Researcher: The target is osmotically inducible protein C from Sporolactobacillus: MELIQPSEALELVHANGNWLLDRESGFSPVQLVAASAASCSTYVFEKLLDDRGIPYEMKKVLFEYQLDVYYPNPVSQIDVRFYLKTRDRDCEEIKQVFFQIAENCPVIQSLHPRIKTNAFIVFI

The starting design is a 68-residue minibinder: NPDPMKHFEVGGLPTDAAERRRITRDSAAEVVRLLEEDDGMEFTEEEKDRLVREATELVLAKYDAAHQ

Modelled complex:
């Protein structure tokens, strides 16, 4: 993998288009930490649901993060909200699957343990 | 069915009551937005406020009953 710096913003090289690693032109490194946790958690959740043959529609995934107030301001918390449309009869089984996300998520498992990772599931 | 929020439920709610209320209210508000955008429902601002408030209180009451 390659980083280049053709301007003030770093770029992560990709065949489909480089990623601008800057808050104004793309996403900052800190935003990518949060997005990595949110996206990996989403893929894991979908895989676990698919493996059980549970029909669902993932309507939206929202996420946010918080920084520690003390320099160098590391990520302290990442919150992910899953908005699902499902059959009412599947709701309890989906919650059981939902609680298995973190232990099956390589990104969450790679984070420093002090980082609080919370997930919430919202049924529509 | 006259209740557009009948399926609304939130899992993973925290034990802190203020944070639980905030998450539930924000989640209800987003569901109302999705109902308008995806399902073509039309709500006045007053109806949206009522739907969010009532759905929030129902979820919080359900939480309290389950966690005596």
């Amino acid at each position: 993998m390659e980083l280049i710096q053709p301007s003030e913003a770093l770029e992560l090289v990709h065949a489909n288009g480089n990623w601008l690693l800057d808050r104004e032109s793309g996403f900052s490194p800190v935003q990518l930490v949060a997005a990595s946790a949110a996206s990996c958690s989403t893929y894991v959740f979908e895989k676990l649901l698919d493996d059980r043959g549970i029909p669902y529609e993932m309507k939206k995934v929202l996420f946010e993060y918080q920084l520690d107030v003390y320099y160098p301001n590391p990520v302290s918390q990442i919150d992910v909200r899953f908005y699902l449309k499902t059959r009412d009869r599947d709701c309890e089984e989906i919650k059981q699957v939902f609680f298995q996300i973190a232990e099956n998520c390589p990104v969450i498992q790679s984070l420093h343990p002090r980082i609080k990772t919370n997930a919430f599931i919202v049924f529509i | 069915n006259p209740d557009p929020m009948k399926h609304f439920e939130v899992g993973g709610l925290p034990t802190d009551a203020a944070e639980r209320r905030r998450i539930t209210r924000d989640s209800a508000a987003e569901v109302v937005r999705l109902l308008e955008e995806d399902d073509g429902m039309e709500f006045t601002e007053e109806e949206k406020d009522r739907l969010v408030r009532e759905a929030t209180e129902l979820v919080l009451a359900k939480y309290d009953a389950a966690h005596q």

How does it sit?

Modeller: A short binder strand pairs with a target strand, E9 and G11 making backbone hydrogen bonds to target F123 and I121. The binder's first helix lies across the target's sheet, meeting F120, V122 and Y83 and forming salt bridges with K59, K60, R81 and K85. All structures and outcomes here come from computation, with no experimental measurement behind them.

Researcher: Taking that as the template, what does D26E/L58R do?

Modeller: It gives a better predicted binder and becomes the template. On the first helix, E26 keeps the salt bridge to target R81 and also packs against it, despite nearing the like charge of target E64. R58, on the second helix, makes no lasting target contact. Glutamate's extra reach is the likelier cause, though the substitutions come together.

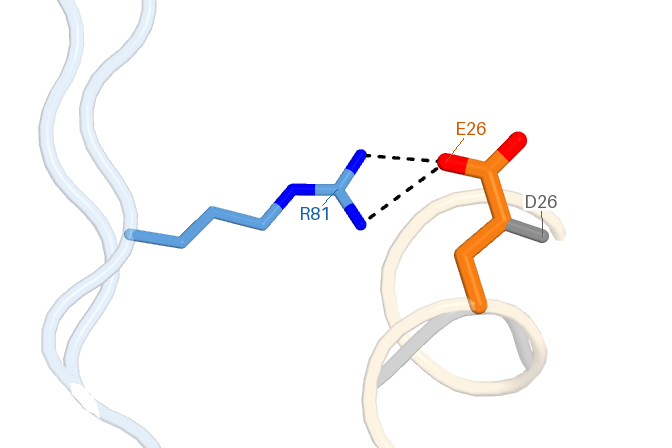
D26E beside target R81, with the old side chain gray, the new one orange and target residues blue. Dashes in these pictures mark polar contacts in a single prediction; the text counts only contacts that most of the models share.

Researcher: And G11V, in the strand?

Modeller: This is a better predicted binder, so the template now carries V11 too. Glycine offers only the backbone bond to target I121. Valine keeps it and nestles against target K95, F98, I121 and F123. Its branched side chain suits a strand and probably helps by burying this largely nonpolar patch.

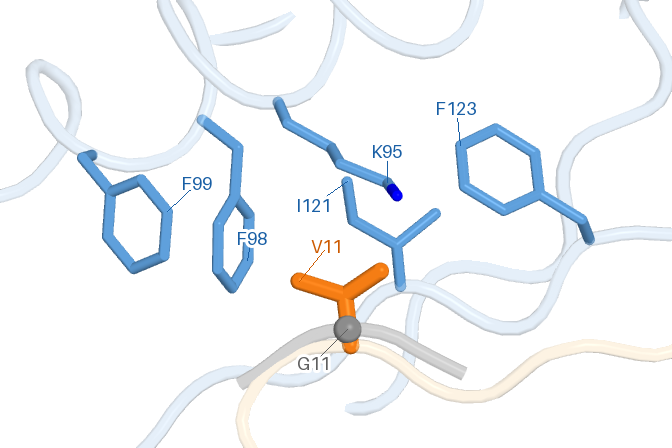
G11V among target K95, F98, F99, I121 and F123.

Researcher: What about H7N/T44S?

Modeller: Predicted binding is about the same, and the template stays. In the loop before the strand, N7 still rests on target I124 but loses histidine's hydrogen bond to target D88, suggesting that bond is dispensable. Binder loop position 44 has no persistent target contact either way.

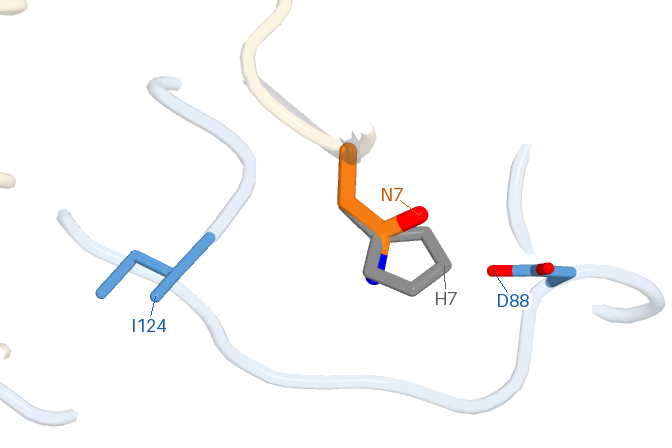
H7N with target D88 and I124.

Researcher: How does E26Q/E37I fare?

Modeller: It is a poorer predicted binder. Neutral Q26 loses the salt bridge and packing with target R81, only brushing it. Further along the helix, I37 gives up a faint contact with target K60. The missing salt bridge is a plausible cause, but neither substitution is isolated.

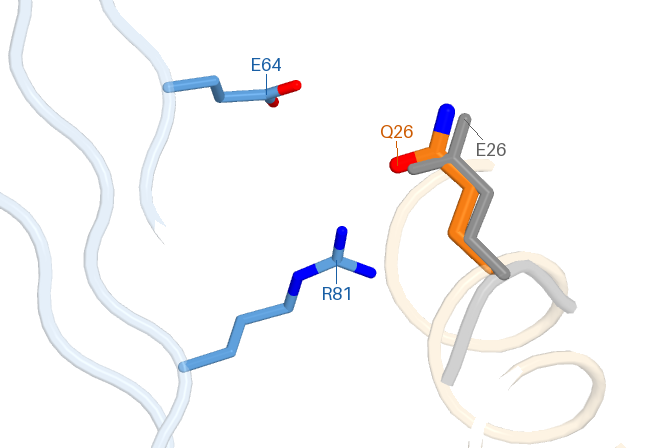
E26Q near target E64 and R81.

Researcher: What happens with H7Y?

Modeller: Tyrosine makes a poorer predicted binder. The bond to target D88 disappears, and the ring merely grazes target F123 and I124. Since asparagine also loses that bond without evident cost, the weaker packing on I124 may matter more.

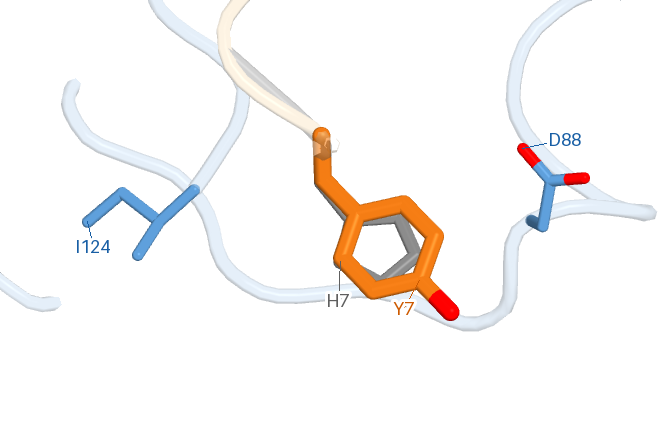
H7Y beside target D88 and I124.

Researcher: And V11G/E26D?

Modeller: Restoring these two starting residues yields a poorer predicted binder. The backbone bond to target I121 and the bridge to target R81 survive, but side-chain packing goes at both positions. Binder E9 also approaches the like charge of target E92. This fits the idea that packing adds something beyond the polar bonds.

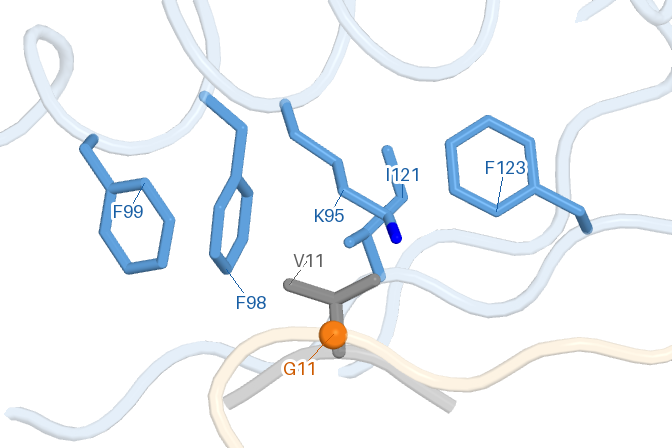
V11G among target K95, F98, F99, I121 and F123.

Researcher: What does I23V do, on the first helix?

Modeller: It makes a comparable predicted binder, so the template keeps I23. Both side chains lie against target F120, which apparently accepts a slightly smaller aliphatic partner.

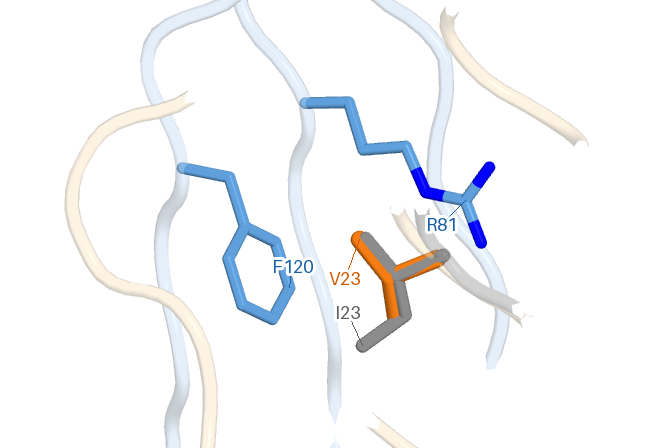
I23V near target R81 and F120.

Researcher: How about E26D/S27D?

Modeller: That design is a far poorer predicted binder. Where S27 sits against target V122, D27 also engages target Y83 and takes over the bridge to R81. D26 disengages, and binder R22 loses the bridge it makes to target E64 in the template. Putting a charge in this close-packed spot may disrupt the surrounding network.

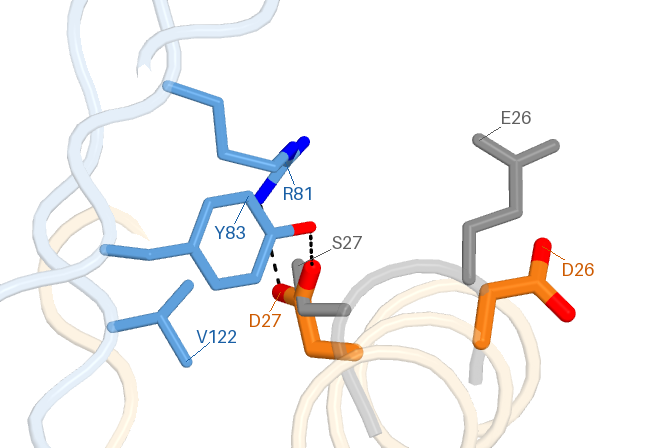
S27D and E26D with target R81, Y83 and V122.

Researcher: And H7Y/S27T?

Modeller: The result is a much poorer predicted binder. Y7 leans on target D88 without the hydrogen bond. T27 touches target R81 and Y83 as well as V122, while binder E26 stops packing against R81. The drop exceeds that of H7Y alone, suggesting that threonine's extra methyl group crowds the site.

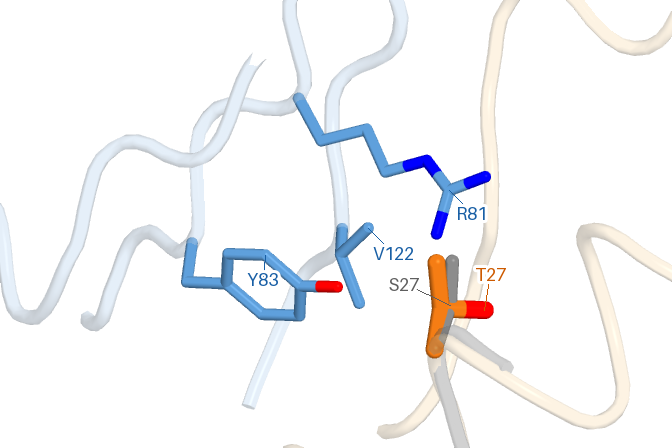
S27T beside target R81, Y83 and V122.

Researcher: What comes of F8A?

Modeller: This single substitution makes a far poorer predicted binder. F8, just before the strand, covers target V122, which alanine fails to reach. Binder H7 also loses its packing on target I124, as does E26 on target R81, so the ring probably helps seat the wider interface.

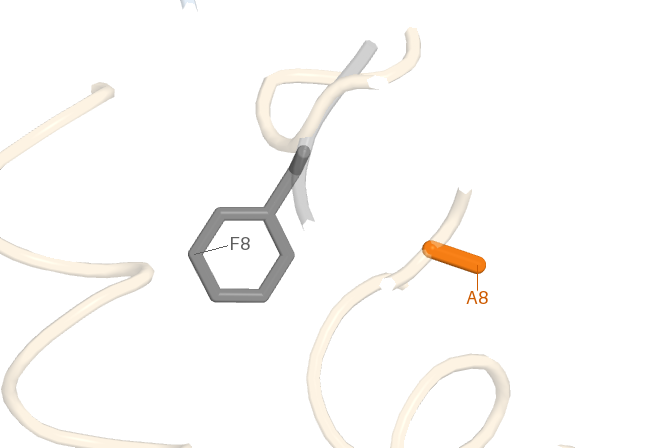
F8A, with the old binder laid onto the new pose and no target residue near enough to draw.

Researcher: What about R22F/D39Q?

Modeller: It comes out a poorer predicted binder. On the helix, F22 cannot replace arginine's bridge to target E64, and binder E26 loses its hold on target R81. Binder position 39 only skims target K85 before and after. The two lost bridges may support each other in a cluster of alternating charges.

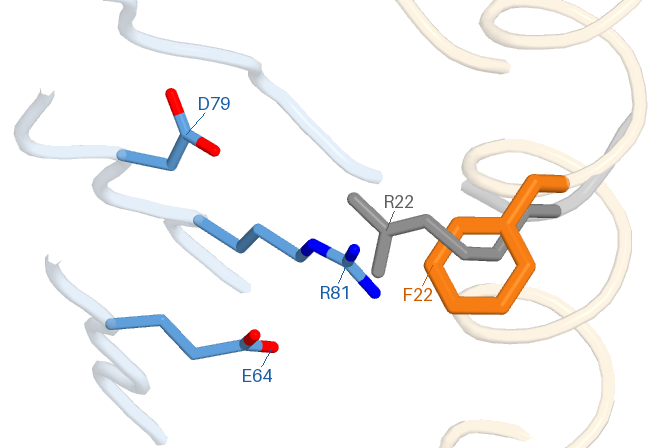
R22F near target E64, D79 and R81.

Researcher: And A17R/S27A?

Modeller: The pair gives a poorer predicted binder. Binder position 17 has no stable target contact, and A27 still meets target V122, but binder R22 loses its bridge to target E64. The contacts don't reveal which substitution is responsible.

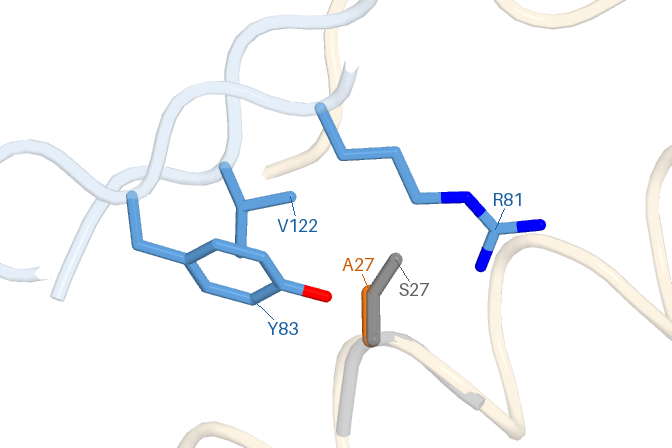
S27A with target R81, Y83 and V122.

Researcher: How does E26Y/S27V compare?

Modeller: It is a much poorer predicted binder than the template. Y26 lies against target R81 but cannot form the salt bridge, and V27 touches target Y83 alongside V122. Binder R22 loses its bridge to target E64, and E30 its packing on target K60. Lost charge and added bulk could both unsettle the helix.

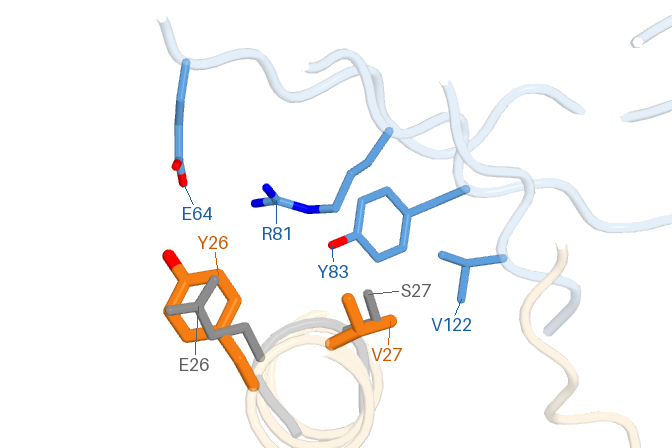
S27V and E26Y among target E64, R81, Y83 and V122.

Researcher: What does E9V/I23W give?

Modeller: A far poorer predicted binder. V9 keeps the backbone bond and packing with target F123 but loses glutamate's bridge to target K95. W23 spreads beyond target F120 onto E64, D79 and R81, while binder V11 stops packing against target I121. Either the lost bridge or a bulky ring among charged residues could be costly.

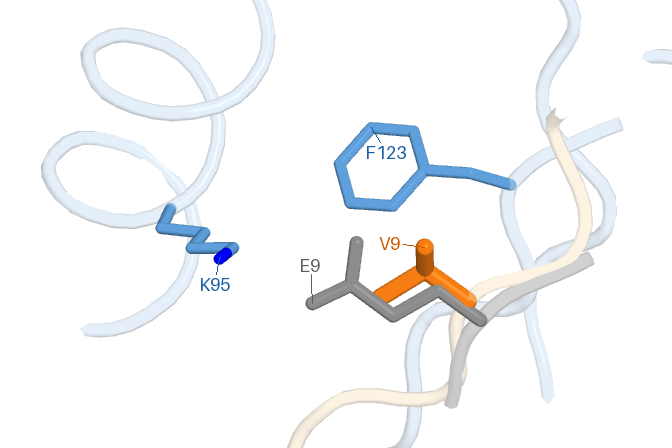
E9V beside target K95 and F123.

Researcher: And G12Y, just after the strand?

Modeller: The design is a poorer predicted binder. Glycine scarcely meets target A119 and F120, whereas tyrosine contacts target K95, F98 and F99 and hydrogen-bonds to the K95 backbone. Binder P14 gains contact with target F120, but V11 loses target F98. Tyrosine may compete with valine for this patch, or the loop may need glycine's flexibility.

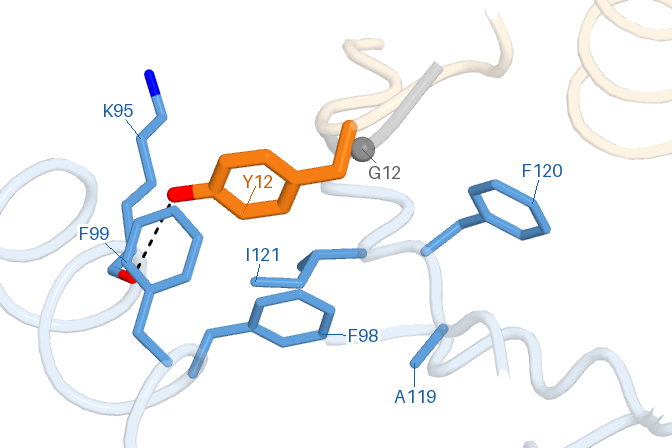
G12Y with target K95, F98, F99, A119, F120 and I121.

Researcher: What about E9I/E26D?

Modeller: Together they make a much poorer predicted binder. I9 preserves the contacts with target F123 but not the bridge to K95, and the shorter D26 hardly reaches target R81. Losing salt bridges on both strand and helix probably explains the drop.

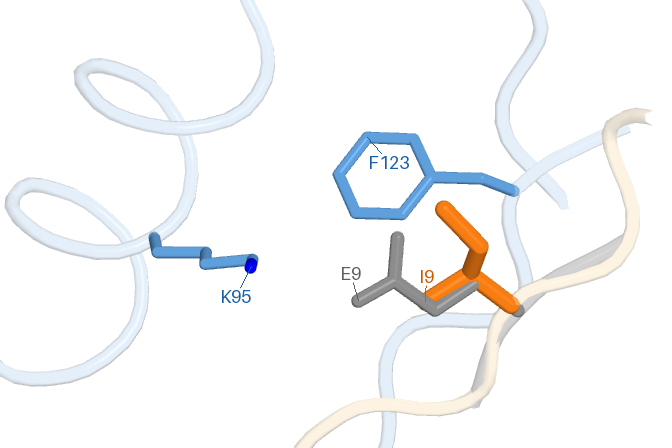
E9I beside target K95 and F123.

Researcher: How does V11F/D38Y fare?

Modeller: It is a far poorer predicted binder, with no reliable placement on the target, so its contacts cannot be read. Phenylalanine might overfill valine's site, and tyrosine lacks the charge for D38's bridge to target K59, but both explanations are conjecture.

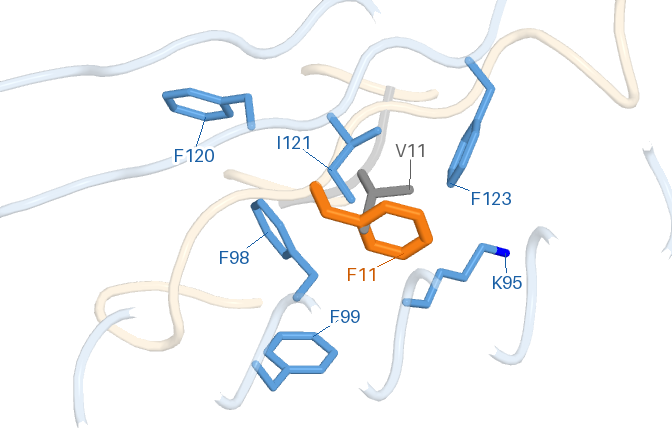
V11F with target K95, F98, F99, F120, I121 and F123.

Researcher: Which design is best overall?

Modeller: The template carrying G11V/D26E/L58R, a far better predicted binder than the start, with a confidently modelled interface: NPDPMKHFEVVGLPTDAAERRRITRESAAEVVRLLEEDDGMEFTEEEKDRLVREATERVLAKYDAAHQ

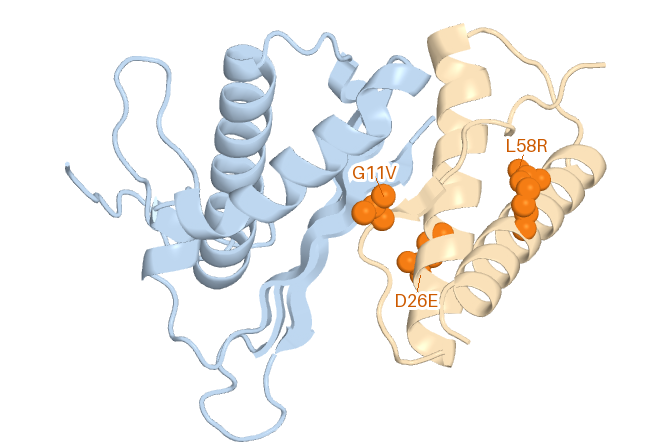
The final complex, with the target pale blue, the binder pale orange and side chains that differ from the start as orange spheres.

Researcher: What does this target want from a binder?

Modeller: The predictions favor a paired strand with well-fitted side chains: an aromatic F8 over target V122, an acidic E9 for target K95, and a compact, nonpolar V11 against target F98, I121 and F123. On either side, they favor histidine or asparagine at binder position 7 and glycine at 12.

On the helix, they favor R22 and E26 opposite target E64 and R81, isoleucine or valine at 23 against target F120, and a small serine at 27. Binder E30, V31 and L34 cover target Y83, though they are never varied, and D38 pairs with target K59.

Designs tend to fare worse when they remove the F8 ring, break those salt bridges, replace S27, or put large rings at binder positions 7, 11, 12 or 23, although several of these lessons rest on paired substitutions. Extra contacts seem to help only when the neighboring ones stay intact.